Designing a minibinder against a Parvimonas colicin D immunity protein domain-containing protein

Target sequence, possibly one domain of the full protein: MIEKLFKEIELAINKKHKYNSLDFSLYLEDFLCDNYDEMYKENAEVTEFLNEDLPDICAEMDLGIDDKPFLDKLSQQLKLAKELFYKW

Starting binder, 93 residues: SPSRREYLAEQGDAVYLIFLAQYKYVRDRYVDLMRQLEAMPDKGSPEYKAILAAYNEAKELSFLLEQVLVRDVSPEAAEAIQRRAEAFIGATQ

Folding the sequences together gives this model.
Amino acid sequence: MIEKLFKEIELAINKKHKYNSLDFSLYLEDFLCDNYDEMYKENAEVTEFLNEDLPDICAEMDLGIDDKPFLDKLSQQLKLAKELFYKW
Amino acid sequence: SPSRREYLAEQGDAVYLIFLAQYKYVRDRYVDLMRQLEAMPDKGSPEYKAILAAYNEAKELSFLLEQVLVRDVSPEAAEAIQRRAEAFIGATQ
Repeated sequence: MIEKLFKEIELAINKKHKYNSLDFSLYLEDFLCDNYDEMYKENAEVTEFLNEDLPDICAEMDLGIDDKPFLDKLSQQLKLAKELFYKW
Repeated sequence: SPSRREYLAEQGDAVYLIFLAQYKYVRDRYVDLMRQLEAMPDKGSPEYKAILAAYNEAKELSFLLEQVLVRDVSPEAAEAIQRRAEAFIGATQ
């Protein structure tokens, strides 16, 4: 589940996801809520790290808001989460 | 204070399912209001402003319910959010 989330975020950062940035922010919040228990079972530390800031980052998206800060923050969180998950 | 997992475990699966159901309901309302605002050409109208106020309330409550589901919130905060969600849902039915 966590690696699926990483792939989804990579698609969004690269503008290759089916959702635009606003719709992706909504999708990502739903993903975290729907998959919390499975993600926590896989890796509690990474799940807590992701849930600490991703909801706030997603909430920054809104009607008429430029998506560059959102995508930049997603990219940073993805990098840090991968380092934690893969123990780099 | 107990963590989110300890709080939900102490209250049982029924309480978790209640929060998830409230989240889904408020989330659907929030997205519906968002689509209504996108379709409206006159952002200065009383109708637009009323829908915008409902939209902002639904957005805030959706986020608070998300915090209960994915973060550690105090039992007191979770109960306050639940009461607010009940009021929101009751007012929209």

The site is a mostly helical, acidic face of the target, bearing Asp23, Glu29, Asp30, Asp34, Asp37, Asp56 and, on a loop, Asp62. Among these charges lie two nonpolar patches, one around Leu22, Leu26 and Leu63, the other around Cys33, Tyr36 and Pro55. The binder meets this face with its second and third helices, its N-terminal loop and the loop after helix 3. All structures and effects on binding here are computed, not measured. Every swap is in the binder, and each mutant is compared with the parent sequence, the best design so far.

Q: What follows from changing arginine 5 to threonine, arginine 27 to phenylalanine, tyrosine 30 to phenylalanine and phenylalanine 63 to methionine?

A: Computed binding goes down sharply. Phe27 in helix 2 still lies against target Leu26 but cannot make arginine's salt bridges to Glu29 and Asp30, and Thr5 gives up the bridge to target Asp37. Phe30 and Met63 keep the old packing partners, so lost charge pairing is the likeliest cause.

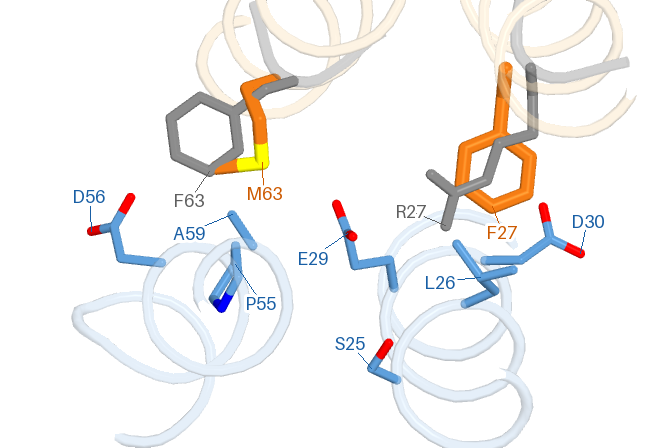
Arginine 27 to phenylalanine and phenylalanine 63 to methionine, with old side chains gray, new ones orange, and target residues including Leu26, Glu29, Asp30 and Pro55 blue. In every panel, a dashed line is a polar contact in that particular model; the text goes by what most predictions agree on, which may be fewer bonds.

Q: How does a mutant with serine 3 to glycine and glutamate 66 to leucine fare?

A: Computed binding goes up, and this becomes the parent sequence. Glu66 in helix 3 held a negative charge close to target Glu29, whereas Leu66 rests against target Glu29 and Pro55 without that repulsion. Gly3 only grazes target Tyr40, so leucine probably matters more, though the swaps are not tested separately.

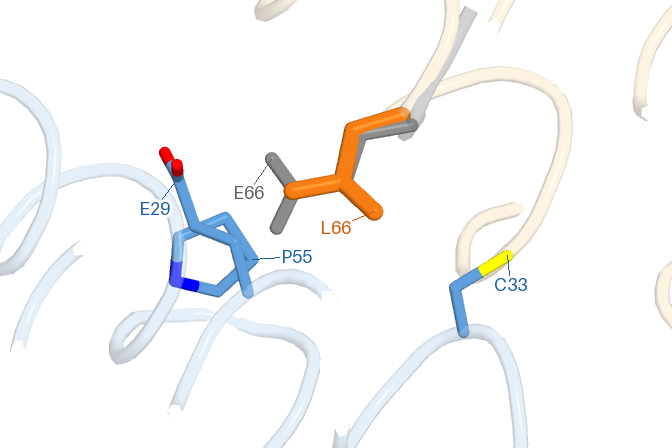
Glutamate 66 to leucine, with target Glu29, Cys33 and Pro55.

Q: What about arginine 4 to lysine with glutamine 67 to asparagine?

A: Predicted binding holds about level, and the parent sequence stays. In the N-terminal loop, Arg4 hardly reached target Tyr36, while Lys4 makes a backbone hydrogen bond to it and meets target Glu48. Position 67 only brushes target Pro55 either way. The added contacts bring no evident benefit.

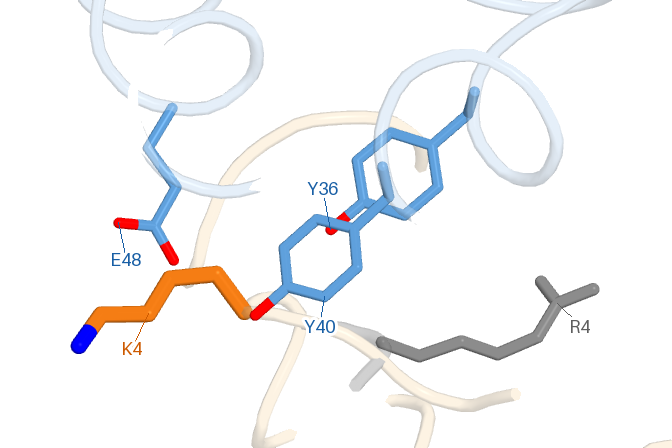
Arginine 4 to lysine near target Tyr36, Tyr40 and Glu48, with the old binder laid onto the new pose.

Q: Suppose arginine 4 to lysine and glutamine 67 to asparagine come with alanine 9 to glutamate and phenylalanine 63 to histidine?

A: This set is expected to enhance affinity, and all four swaps enter the parent sequence. His63 in helix 3 keeps phenylalanine's packing against target Pro55, Asp56 and Ala59 and adds a hydrogen bond to Asp56. Glu9 in helix 1 only skims target Tyr36. Since the swaps at 4 and 67 were neutral as a pair, histidine's polar ring is a plausible, unproven source of the gain.

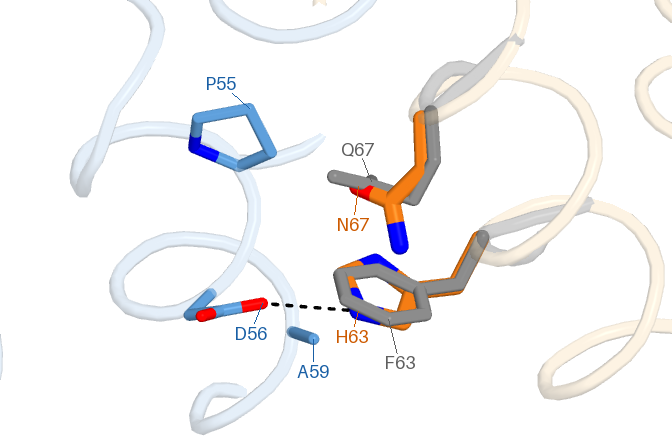
Phenylalanine 63 to histidine and glutamine 67 to asparagine, with target Pro55, Asp56 and Ala59.

Q: What comes of lysine 4 to arginine plus arginine 35 to histidine?

A: Computed binding barely moves, so neither swap is kept. His35 in helix 2 loses the salt bridge to target Asp23, while Arg4 adds a hydrogen bond to target Tyr40. That bridge may be dispensable, or the changes may offset each other.

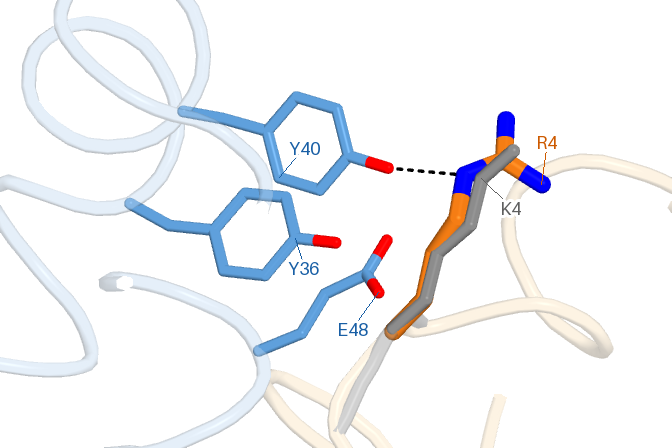
Lysine 4 to arginine, with target Tyr36, Tyr40 and Glu48.

Q: And methionine 34 to tyrosine with tyrosine 55 to tryptophan?

A: The pair is expected to reduce affinity greatly and is dropped. Met34 in helix 2 touched target Leu22, Leu26 and Leu63, but Tyr34 misses Leu26. Trp55 in helix 3 keeps its packing but loses the hydrogen bond to target Asp62. The bulkier side chains may fit this patch poorly.

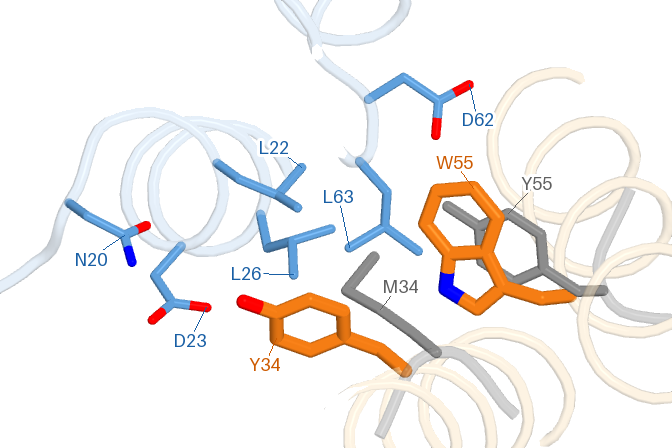
Methionine 34 to tyrosine and tyrosine 55 to tryptophan, near target Leu22, Leu26, Asp62 and Leu63.

Q: What is the effect of arginine 5 to methionine, leucine 37 to alanine, glutamate 38 to aspartate and tyrosine 55 to glutamine?

A: Computed binding falls steeply. All four positions lose steady contact, and the binder shifts on the target. Arg5 had held target Tyr36 and Asp37, while the other three lay against target Leu63, so both ends of the interface probably loosen.

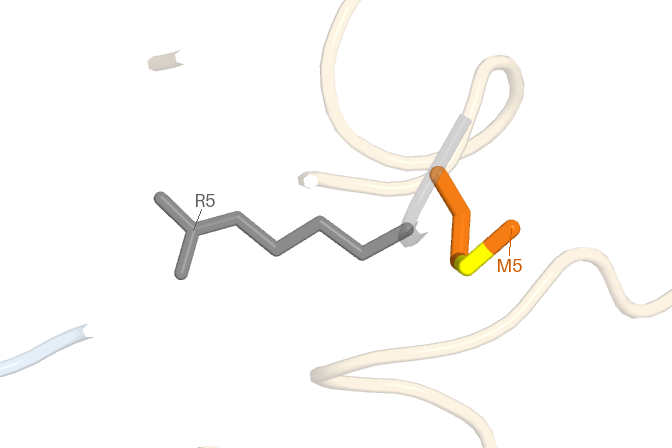
Arginine 5 to methionine, with the old binder laid onto the new pose and no target residue near enough to draw.

Q: How do lysine 4 to arginine and alanine 14 to glycine compare with the parent sequence?

A: Predicted affinity is about the same, and the parent sequence stands. Arg4 again adds a hydrogen bond to target Tyr40, and position 14 in helix 2 has no steady target contact before or after. Lysine and arginine look interchangeable at position 4.

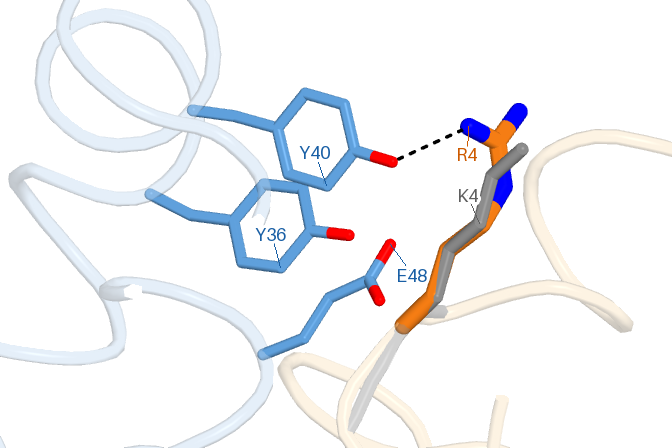
Lysine 4 to arginine, beside target Tyr36, Tyr40 and Glu48.

Q: What happens with methionine 34 to tyrosine and lysine 59 to methionine?

A: Computed binding goes down. This time Tyr34 reaches all three target leucines and hydrogen bonds to target Asp23. Met59 in helix 3, however, lacks the amino group that bonded to the target backbone at Ala59 and Met61. That loss could explain the result, although tyrosine may share the blame.

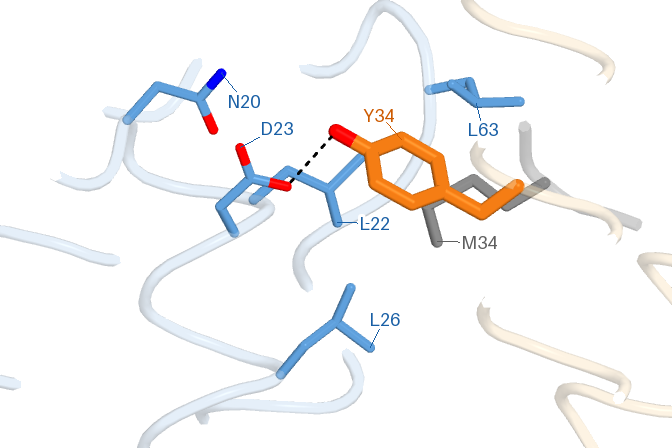
Methionine 34 to tyrosine, with target Leu22, Asp23, Leu26 and Leu63.

Q: Where do serine 1 to arginine, lysine 24 to histidine, lysine 59 to tyrosine and histidine 63 to lysine lead?

A: They are expected to reduce affinity. Arg1 loses a hydrogen bond to target Glu48, His24 hydrogen bonds to target Asp34 in place of a salt bridge, and Tyr59 releases the backbone of target Met61. Lys63 leaves target Pro55 and Asp56 to pair with Glu29, which apparently does not compensate.

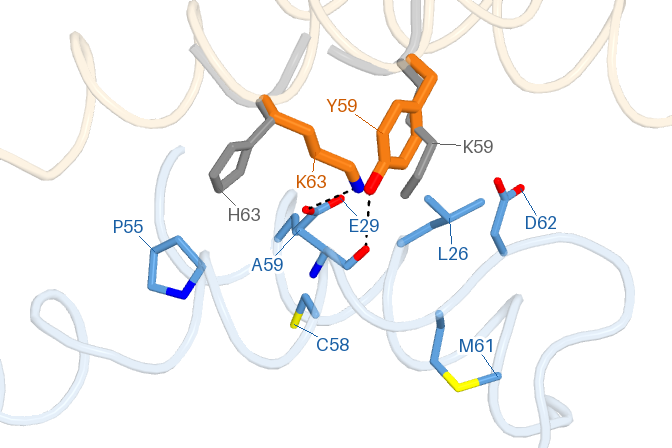
Histidine 63 to lysine and lysine 59 to tyrosine, near target Glu29, Pro55, Ala59 and Met61.

Q: What of arginine 5 to leucine, arginine 27 to lysine, leucine 69 to alanine and arginine 71 to tyrosine?

A: For this mutant, computed binding goes down. Lys27 reproduces arginine's contacts, so the cause probably lies elsewhere. In the loops, Leu5 and Tyr71 forfeit salt bridges to target Asp37 and Asp56, and in helix 3 the small Ala69 scarcely reaches target Cys33.

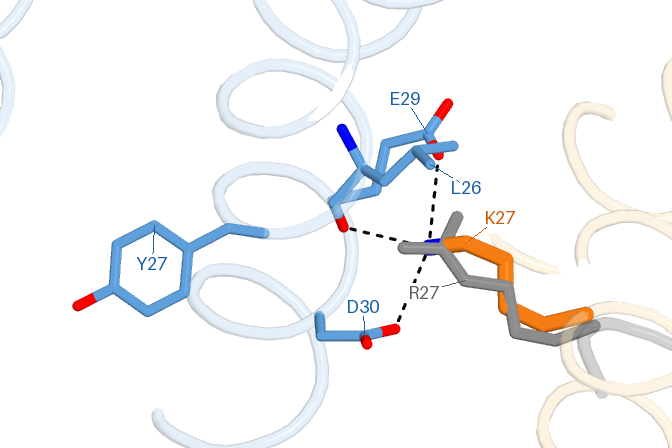
Arginine 27 to lysine, with target Leu26, Tyr27, Glu29 and Asp30.

Q: How does the binder respond to asparagine 56 to arginine and lysine 59 to arginine?

A: Computed binding is essentially unchanged, and neither swap is carried forward. Both helix 3 arginines form salt bridges with target Asp62, and Arg59 preserves lysine's bonds to the target backbone. Meanwhile binder His63 trades target Pro55 and Asp56 for a hydrogen bond to Glu29, possibly cancelling any gain.

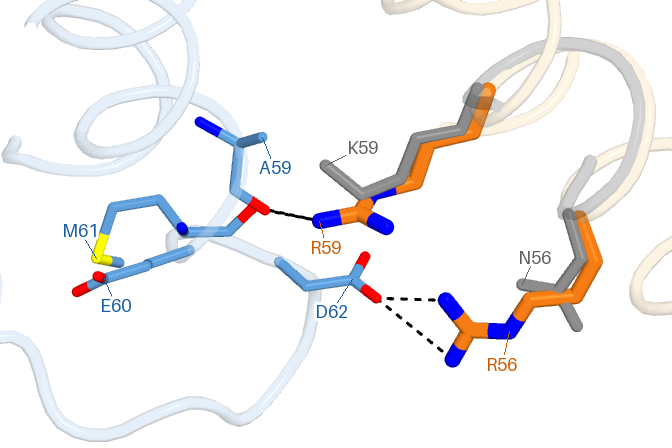
Lysine 59 to arginine and asparagine 56 to arginine, with target Ala59, Met61 and Asp62.

Q: What if lysine 59 to arginine is paired with proline 2 to glutamate?

A: No real change in affinity is predicted, so the parent sequence remains. Arg59 again keeps the backbone bonds and pairs with target Asp62, while Glu2 loses proline's contact with target Glu52. Either basic residue seems to serve at 59.

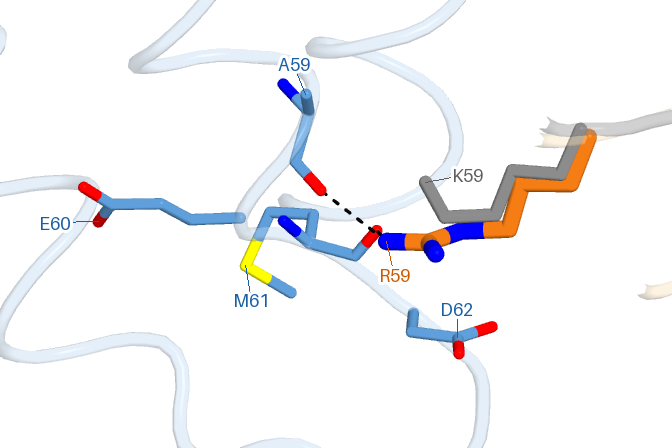
Lysine 59 to arginine, beside target Ala59, Glu60, Met61 and Asp62.

Q: What results from tyrosine 55 to phenylalanine and arginine 71 to isoleucine?

A: These swaps are expected to reduce affinity. Lacking a hydroxyl, Phe55 loses target Asp62 and keeps only Leu63. Ile71 still touches target Asn51 but gives up Pro55 and the salt bridge to Asp56. Each swap removes a partner for a target acid, and either could be responsible.

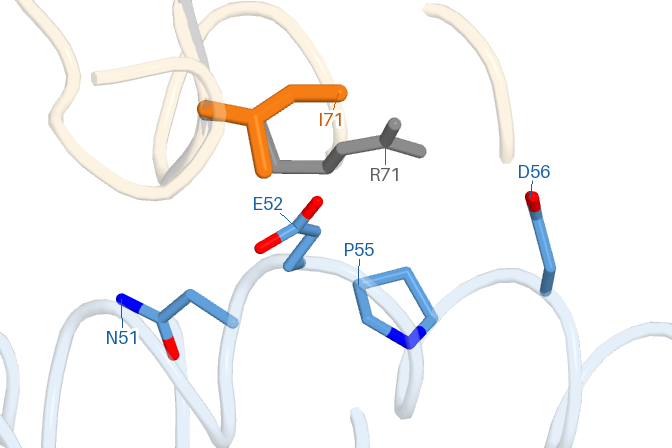
Arginine 71 to isoleucine, with target Asn51, Glu52, Pro55 and Asp56.

Q: How about glycine 3 to serine, glutamate 9 to alanine, methionine 34 to arginine and histidine 63 to glycine?

A: Computed binding goes down. Arg34 gains a salt bridge to target Asp23 but leaves Leu26, and Gly63 loses all of histidine's contacts. Ser3 now lies against target Tyr36 and Tyr40, and Ala9 makes no steady contact. Lost packing along the helices plausibly outweighs the additions.

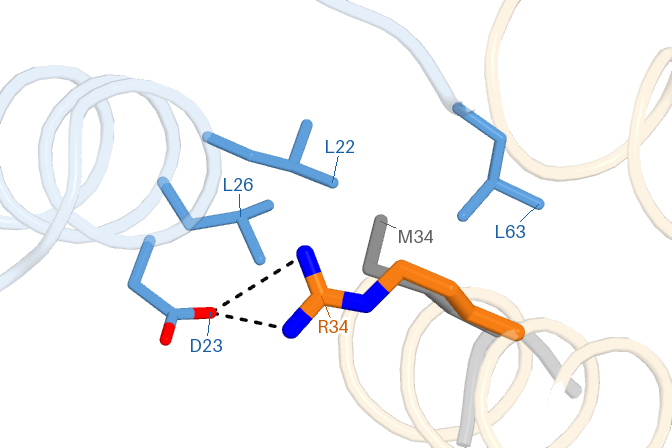
Methionine 34 to arginine, with target Leu22, Asp23, Leu26 and Leu63.

Q: What do lysine 4 to arginine, arginine 35 to phenylalanine, histidine 63 to glutamine and arginine 71 to glycine do together?

A: A large loss of affinity is predicted. Gly71 abandons target Asn51, Pro55 and Asp56, and Phe35 loses target Asp23. Gln63 still hydrogen bonds to target Asp56 but packs less, while Arg4 pairs with target Glu52. The Asp23 bridge was lost earlier without evident cost, making position 71 the leading suspect.

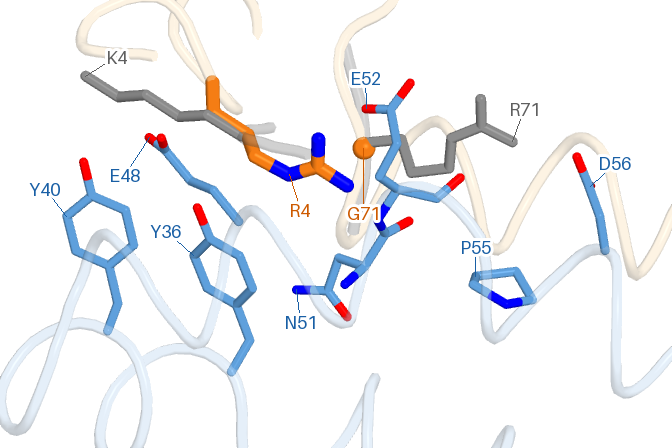
Lysine 4 to arginine and arginine 71 to glycine, near target Glu48, Asn51, Glu52, Pro55 and Asp56.

Q: What happens with serine 1 to aspartate, arginine 5 to leucine, tyrosine 30 to phenylalanine and glutamate 38 to phenylalanine?

A: Computed binding goes down by a wide margin. Asp1 loses the hydrogen bond to target Glu48, and Leu5 the salt bridge to target Asp37. Phe30 and Phe38 keep the contacts with target Leu26 and Leu63, which suggests that a more negative N-terminal loop suits this acidic surface poorly.

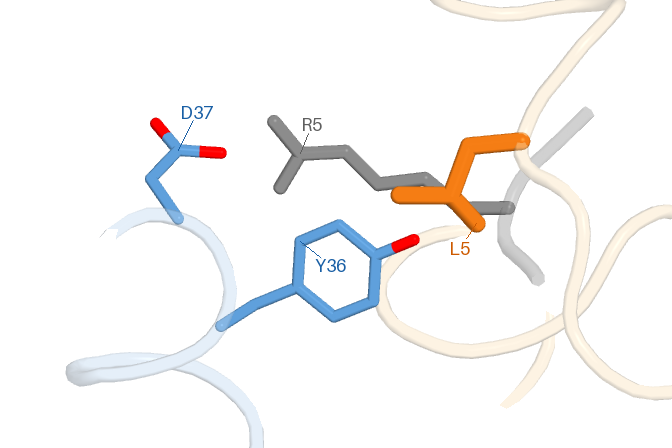
Arginine 5 to leucine, with target Tyr36 and Asp37.

The best design overall carries serine 3 to glycine, arginine 4 to lysine, alanine 9 to glutamate, phenylalanine 63 to histidine, glutamate 66 to leucine and glutamine 67 to asparagine. It is expected to bind better than the starting binder, and its interface is modelled with confidence.

Final sequence: SPGKREYLEEQGDAVYLIFLAQYKYVRDRYVDLMRQLEAMPDKGSPEYKAILAAYNEAKELSHLLLNVLVRDVSPEAAEAIQRRAEAFIGATQ

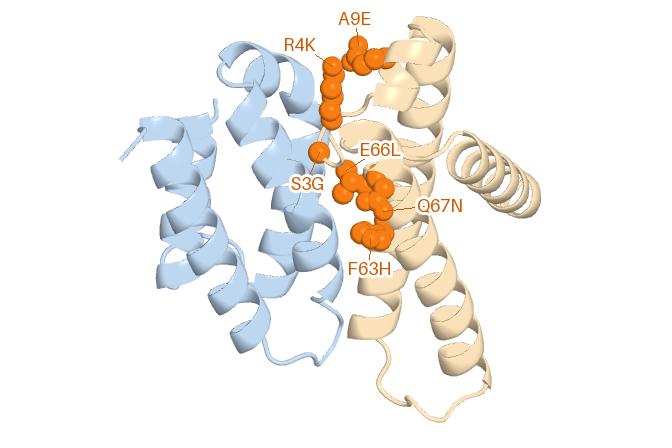
The whole final complex, with the target pale blue, the binder pale orange and side chains that differ from the start as orange spheres.

The predictions favor a binder that meets this target's acids with positive charges and hydrogen bond donors, though grouped swaps make each assignment an inference. Binder Arg5 pairs with target Asp37, Arg27 with target Glu29 and Asp30, and Arg71 with target Asp56. Lysine or arginine at 59 holds the target backbone, Tyr55 offers its hydroxyl to target Asp62, and His63 combines ring packing with a hydrogen bond. Over the nonpolar patches, the predictions favor a flexible methionine at binder position 34 and leucines at 37, 66 and 69.

Binder position 4 appears to accept either basic residue, and extra salt bridges to target Asp62 bring no computed gain. The predictions argue against placing an acid beside target Glu29, removing the positive charge at binder positions 5, 27, 59 or 71, putting tyrosine or arginine at 34, and trimming the side chains that cover target Leu63 and Pro55.